User: The target is the curli assembly protein CsgC from Limnobaculum: MSFLLAAALSNQLWFSTQQDAGNYTITPMVNLDSNCECTVSIEVQRKGSQGESRSLQQSHISLEGKKERALGQMKLNISQDDRVNITVTLSNGGNIEMKKQWSSSSKM

The starting binder is a nanobody, numbered sequentially along its chain: QLQLVESGGGLVQAGGSLRLSCTASGSILSAGWFRQGPGKEREFVAYIIYSGGSTYYADSVKGRFTISRDNAKNTLYLQMNSLKSEDTAVYYCAAFSYDNFHKMVWGKGTRVTVSS

Computed backbone of the complex, before any changes:
């Protein structure tokens, strides 16, 4: 049984990440089997020596099935003292309810 | 826990109008209307992001339906004009609360029947 067949039959939500030292470009990506009128929620939590902060944004997006799509792009400067957690939720209020988290790899 | 109660459904002639209401028991981040016609899957109708007031509509209802809210009454509305027989469905209010933004909360639905 091939992993390629399993991947072709499932909805996917992941992060595309580029890093240059402490500068991160983080792009939540989606590929769904069918069209979706989806609500996208993006929560960014930062915890560090200066305290903690949280932002939460929601948006609505029309997604075409069987096509990769970026849900947004975040450019963050993350120092070694900080922990950043990003939670992306995608929901159409029905058969699509997906959640993925990205955490800064605080080890370098 | 956030609870949503829809009202305003009924029988209406094609070309007519109805206004649906959805009263919420708590704070809302974003909310919308969905519908399920006979033998069909539930489909998106309209959505509003409370911060900033951005609105979104399915192509099939653009120009005919208007989503709005009254924050003082904690109530979401759907004004439906120029109704067609294909608008016949159970209409559901759904929302994300600030307290649990990961999970959409649903009302029980209100039935709209459009007769020709």
């Amino acid at each position: 049984m091939s992993f390629l067949l399993a991947a072709a039959l499932s909805n996917q939500l992941w992060f595309s990440t580029q890093q240059d030292a402490g500068n991160y470009t983080i792009t939540p990506m989606v590929n769904l089997d069918s069209n979706c009128e989806c609500t996208v929620s993006i929560e960014v939590q930062r915890k560090g020596s200066q305290g903690e902060s949280r932002s939460l944004q929601q948006s609505h997006i029309s997604l075409e099935g069987k096509k990769e799509r970026a849900l947004g792009q975040m450019k963050l400067n993350i120092s070694q003292d900080d922990r950043v957690n990003i939670t992306v939720t995608l929901s159409n209020g029905g058969n699509i309810e997906m959640k993925k988290q990205w955490s800064s790899s605080s080890k370098m | 826990q956030l609870q949503l109660v829809e009202s305003g459904g009924g029988l209406v002639q094609a070309g007519g109008s109805l206004r649906l209401s959805c009263t919420a028991s708590g704070s809302i981040l974003s909310a919308g209307w969905f519908r399920q016609g006979p033998g069909k899957e539930r489909e998106f109708v309209a959505y509003i992001i409370y911060s900033g007031g951005s609105t979104y509509y399915a192509d099939s209802v653009k120009g005919r339906f208007t989503i709005s809210r009254d924050n003082a009454k904690n109530t979401l509305y759907l004004q439906m004009n120029s109704l067609k027989s294909e608008d016949t469905a159970v209409y559901y209010c759904a929302a994300f609360s600030y307290d649990n933004f990961h999970k959409m909360v649903w009302g029980k639905g209100t039935r709209v029947t459009v007769s020709s």

Advisor: All structures and binding effects discussed here are computed predictions, not measurements.

User: Determine whether binding rises after the binder edits L29Y and Y98R.

Advisor: Yes, predicted binding rises. Y29 keeps the leucine's packing against target L56 and Q58 and adds a hydrogen bond to the L56 backbone. Y98 only grazes target R54 and L56, whereas R98 rests on L56 and makes a backbone hydrogen bond to R54, despite their like charges. Binder F101 and H102 also gain packing. The new hydrogen bonds plausibly help, though neither edit can be credited alone. This variant becomes the reference.

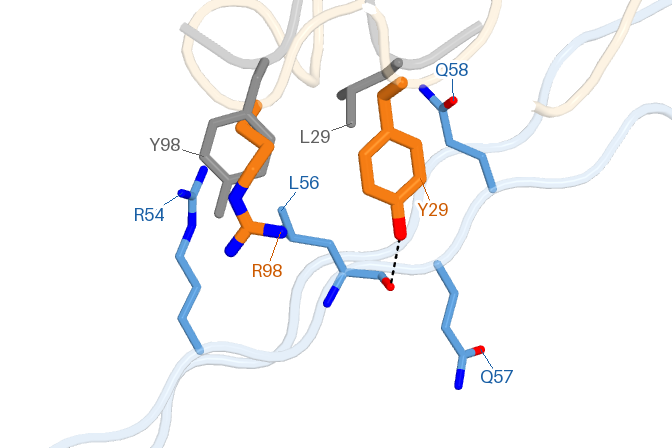
L29Y and Y98R beside target R54, L56, Q57 and Q58, with old side chains gray, new ones orange and target residues blue. Here and below, any dashes link polar atoms that lie close in one sampled model; some don't hold up in repeat predictions, and the text doesn't count them.

User: What happens to binding when the binder carries Y47V?

Advisor: It probably deteriorates sharply. Y47 only brushes target T39 and H60, yet with valine the binder has no reliable predicted placement. Such light contacts do not explain the loss. The reference keeps Y47.

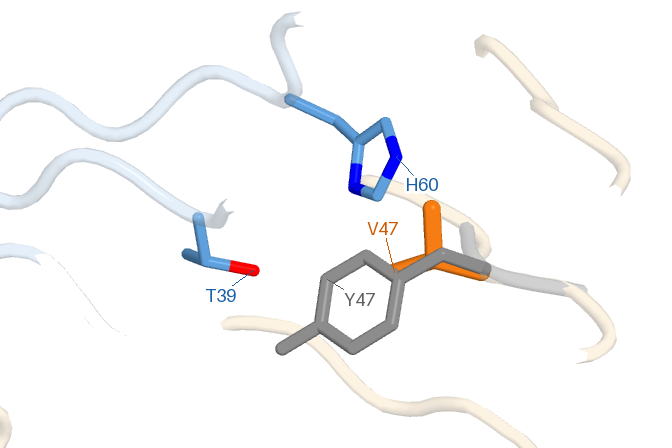
Y47V, overlaid on the reference pose, near target T39 and H60.

User: Does K103Y strengthen binding to the target?

Advisor: No, predicted binding gets much weaker. K103 makes marginal contact with target E97, and the tyrosine variant has no dependable pose. Losing a positive charge near that glutamate may matter, or the ring may fit poorly. The edit is dropped.

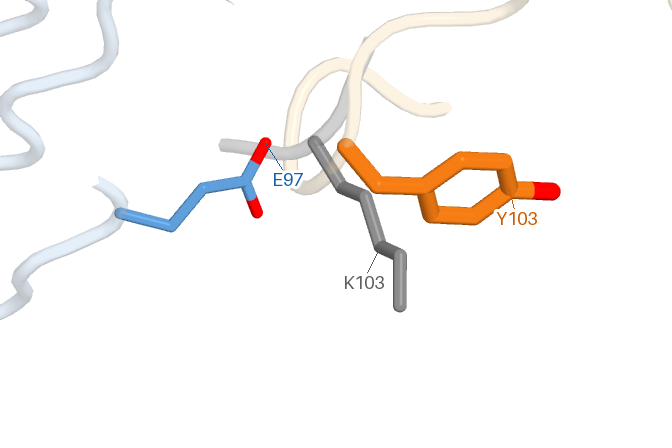
K103Y beside target E97.

User: How's binding affected by H102Q?

Advisor: Very negatively, in the prediction. H102 lies against target S41, T87 and T89 and hydrogen-bonds to E43 and T89. With glutamine, no convincing complex emerges. Its flexible amide can form hydrogen bonds, but perhaps not with the ring's geometry. H102 stays.

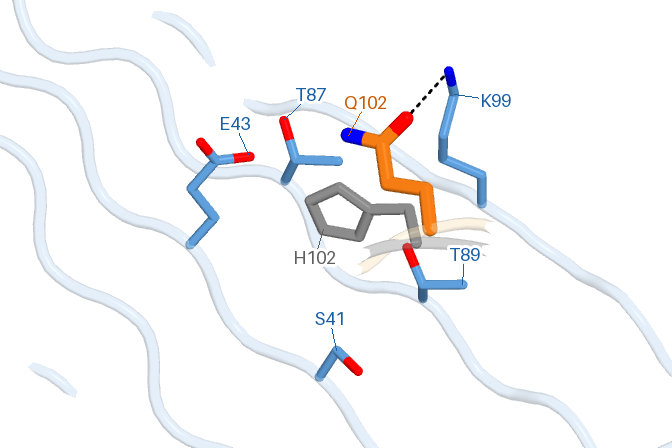
H102Q among target S41, E43, T87, T89 and K99.

User: Does the H102F variant represent an improvement in binding?

Advisor: No, a large predicted regression. Phenylalanine packs against target E43 and T87 but cannot make the histidine's hydrogen bonds, and binder R98 loses its backbone bond to target R54. A ring alone appears insufficient for this polar patch, and the reference is unchanged.

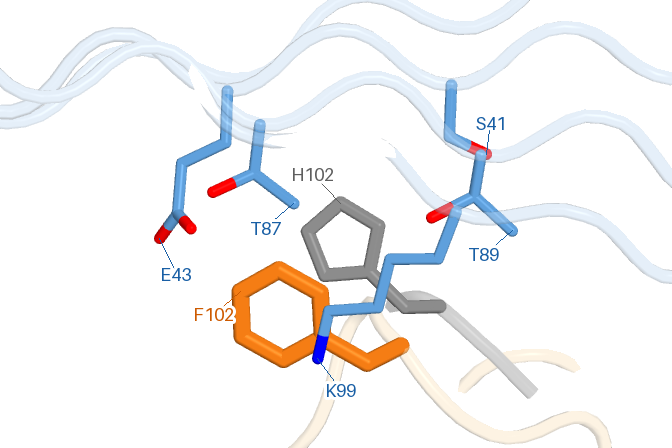
H102F with target S41, E43, T87, T89 and K99.

User: Determine whether binding rises after F96L and F101Y.

Advisor: No, it is predicted to fall steeply. In the reference, F96 rests on target T39 and Q58, while F101 contacts target S41, I42, E43 and L56 through Q58, with a backbone hydrogen bond to S41. The variant cannot be placed with confidence. Leucine offers less flat surface, and tyrosine's hydroxyl may crowd a snug site, but their effects cannot be separated. Neither is kept.

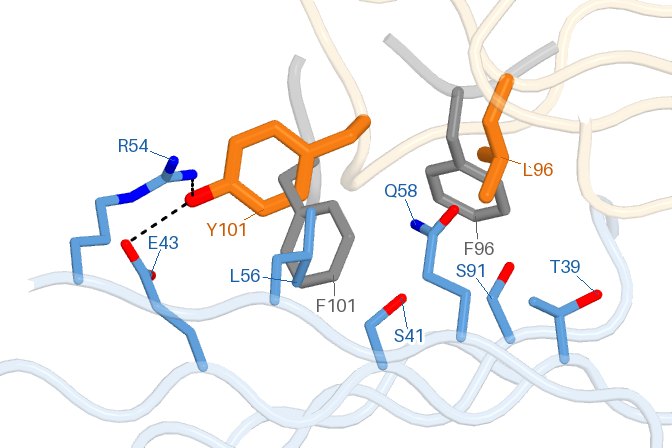
F96L and F101Y near target T39, S41, E43, R54, L56, Q58 and S91.

User: What happens to binding with H102N?

Advisor: It probably deteriorates badly, and the pose becomes uncertain. Asparagine is polar but smaller than histidine, so it may fail to bridge target E43 and T89 while covering T87. The reference retains histidine.

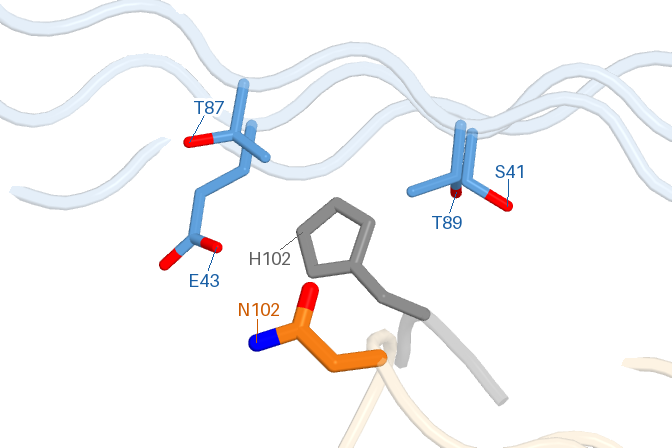
H102N, overlaid on the reference pose, with target S41, E43, T87 and T89.

User: Do Y29S and K103H together strengthen binding?

Advisor: No, modelled binding gets far weaker, with no trustworthy pose. Serine lacks the ring that Y29 lays on target L56 and Q58, and probably the reach to bond with the L56 backbone. Histidine, mostly neutral, would also offer target E97 less attraction than lysine. Either edit could be responsible, and both are discarded.

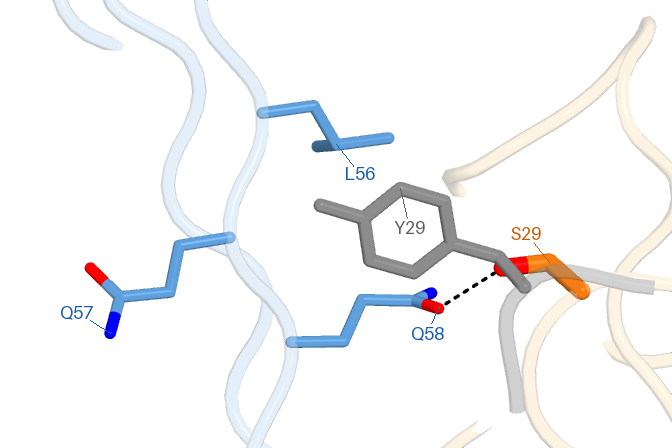
Y29S beside target L56, Q57 and Q58.

User: How's binding affected by I49R with F101L?

Advisor: Negatively, by a wide predicted margin, and the binder's position is unresolved. I49R puts a long, charged side chain where isoleucine meets target Q58 and S59. F101L removes the ring spanning the target strands around S41 and L56. Both could disturb packing, and neither carries forward.

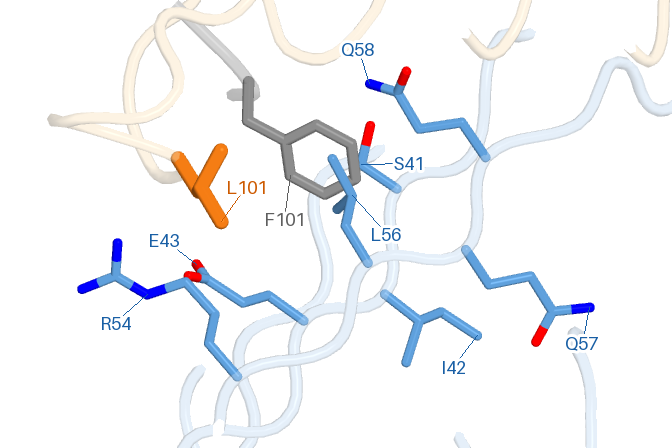
F101L among target S41, I42, E43, R54, L56, Q57 and Q58.

User: Is the I49N variant an improvement?

Advisor: No, a marked regression in the prediction, with no credible docking. Although target Q58 and S59 are polar, isoleucine may be fitting against their carbon atoms in a way asparagine cannot reproduce. I49 remains.

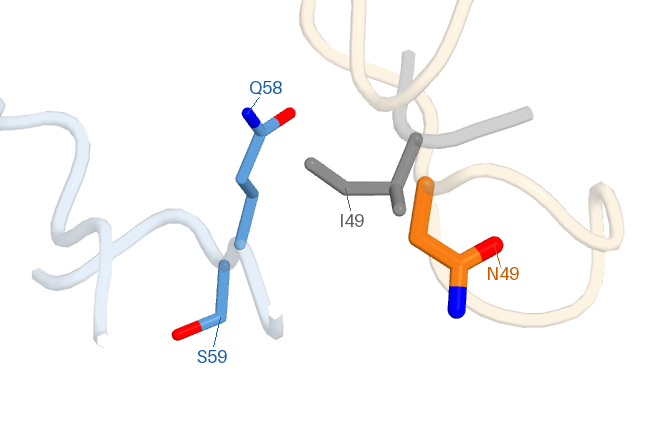
I49N beside target Q58 and S59.

User: Determine whether binding rises after I49M.

Advisor: No, computed binding falls a long way. Methionine preserves hydrophobicity, yet the isoleucine's fit against target Q58 and S59 gives way to an uncertain pose. This suggests that its compact, branched shape matters too. The reference stands.

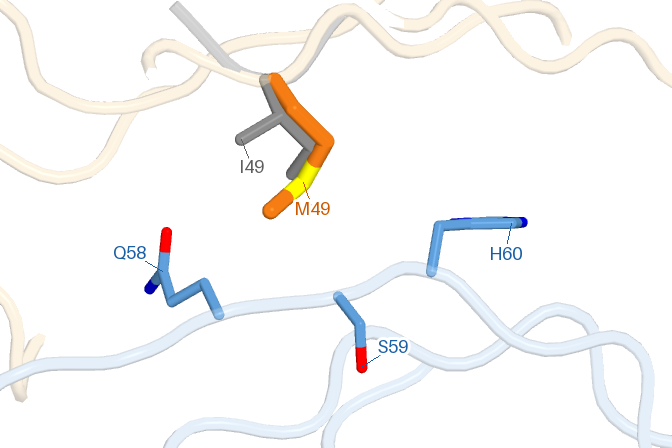
I49M, overlaid on the reference pose, near target Q58, S59 and H60.

User: What happens to binding when the binder carries Y47S?

Advisor: It probably improves. Serine gives up the tyrosine's faint contact with target T39 and still skims H60. Elsewhere, binder F101 gains a backbone hydrogen bond to target Q58, and binder M104 settles against target G93. Since valine fares so poorly here, shrinking the side chain is not enough; a small polar residue may let the surrounding interface seat better. This variant is the new reference.

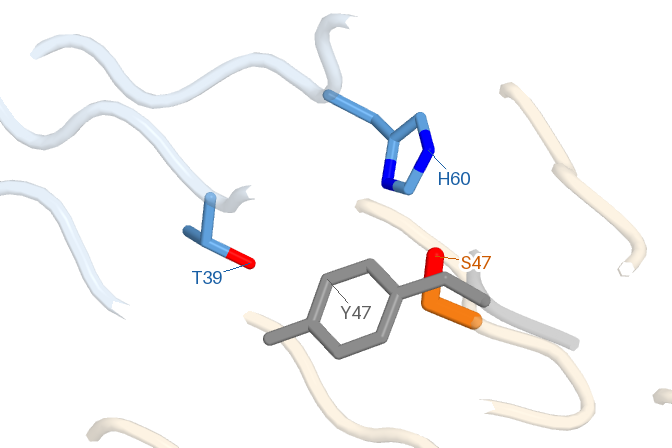
Y47S near target T39 and H60.

User: Do Y29F and F101S strengthen binding?

Advisor: No, binding is expected to be much weaker, and no reliable complex is predicted. Y29F removes the hydroxyl that likely bonds to the target's L56 backbone, while F101S removes a ring with broad packing across the target strands. Their shares of the loss are unknown, and neither is retained.

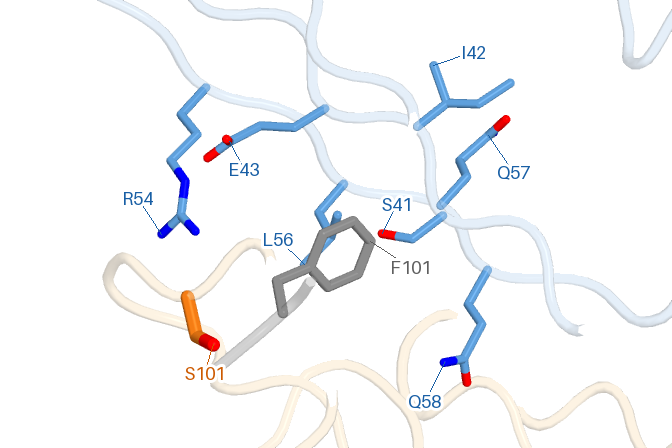
F101S among target S41, I42, E43, R54, L56, Q57 and Q58.

User: How's binding affected by M104R?

Advisor: Positively, according to the prediction. Methionine leans on target G93, whereas arginine hydrogen-bonds to target T39 and S91. Its long reach and hydrogen-bond donors suit these hydroxyl-bearing residues, apparently outweighing the loss of binder F101's backbone bond to target Q58. M104R joins the reference.

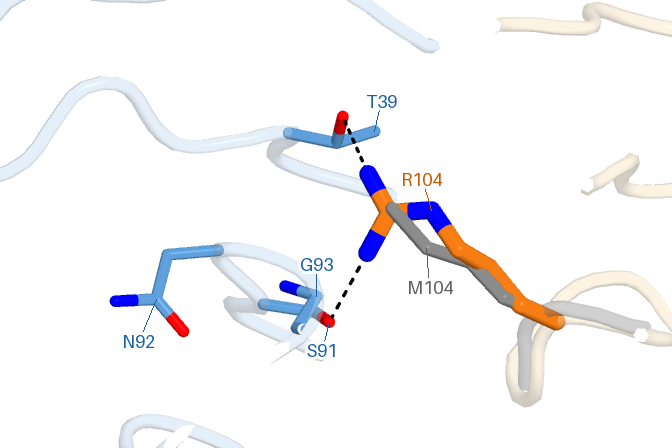
M104R with target T39, S91, N92 and G93.

User: On this reference, does K103Y represent an improvement?

Advisor: No, again a large predicted regression. The lysine's slight touch on target E97 disappears, and tyrosine finds no consistent partner. Binder R98 loses its backbone bond to target R54 and its packing on L56, and binder F101 loses its backbone bond to target S41. K103 may therefore help hold the binding loop in shape, and it stays.

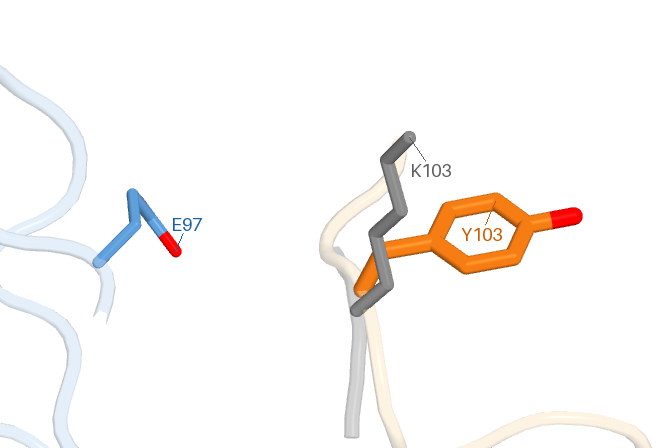
K103Y near target E97.

User: Determine whether binding rises after H102N on this reference.

Advisor: No, predicted binding drops heavily here too. H102 still bonds to target E43 and T89 in the reference, while asparagine leaves the placement doubtful. Binder S47 and R104 evidently do not compensate, so the edit is set aside.

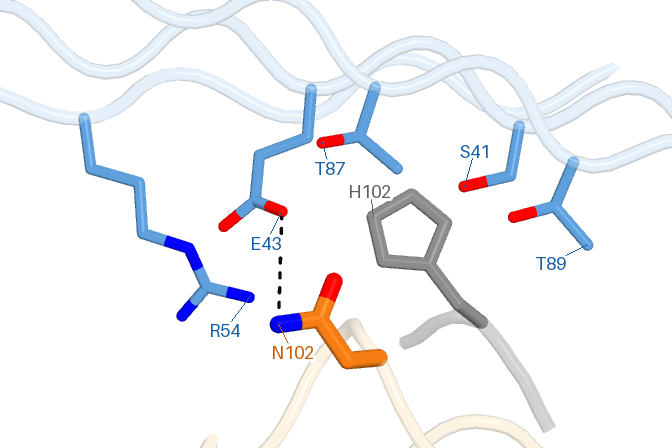
H102N among target S41, E43, R54, T87 and T89.

User: What happens to binding with H102L and R104Q?

Advisor: It probably deteriorates greatly, with no clear bound arrangement. Leucine cannot hydrogen-bond to target E43 or T89, and glutamine may be too short to replace arginine at target T39 and S91. The other edits at 102 cast suspicion on H102L, but this pair does not isolate it. The reference holds.

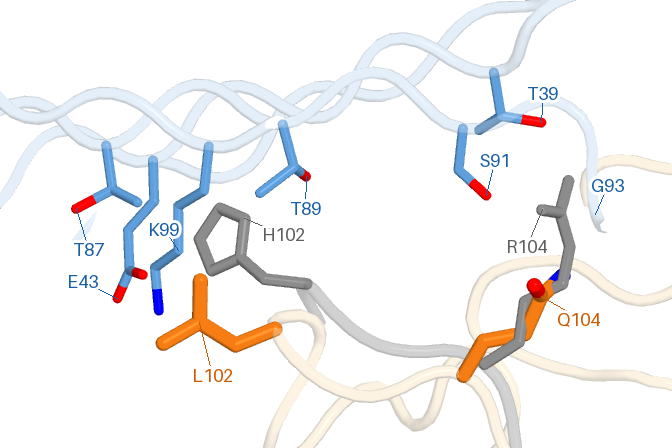
H102L and R104Q, overlaid on the reference pose, with target T39, E43, T87, T89, S91, G93 and K99.

User: Which design ranks best overall, and what does this target want from a binder?

Advisor: The best carries L29Y, Y47S, Y98R and M104R, and is predicted to bind far better than the start, with a confidently modelled interface. Its sequence is: QLQLVESGGGLVQAGGSLRLSCTASGSIYSAGWFRQGPGKEREFVASIIYSGGSTYYADSVKGRFTISRDNAKNTLYLQMNSLKSEDTAVYYCAAFSRDNFHKRVWGKGTRVTVSS

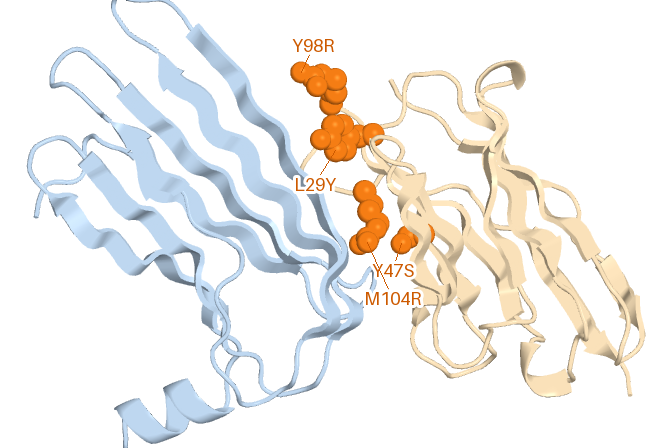
The final complex, with the target pale blue, the binder pale orange and side chains that differ from the start as orange spheres.

The predictions favor aromatic side chains lying across the target's strands. Binder F101 spans target S41 to E43 and L56 to Q58, F96 covers target T39 and Q58, and Y29 combines packing with a bond to the target's L56 backbone. Every variant altering these rings fares much worse, though always with two edits at once.

They also favor well-placed hydrogen bonds: binder H102 to target E43 and T89, R104 to target T39 and S91, S30 to target Q58, and a backbone bond between R98 and target R54. Around these, binder F44 and Y56 meet target H60, while binder F34, R42 and W106 gather at target G93.

Lightly contacting binder positions matter as well, with serine preferred to tyrosine at 47 and lysine preferred at 103. Isoleucine is favored at 49, although it is not among the final contacts. The predictions argue against valine at 47, asparagine or methionine at 49, tyrosine at 103, and replacing H102 with a residue that offers only its polarity or only a ring.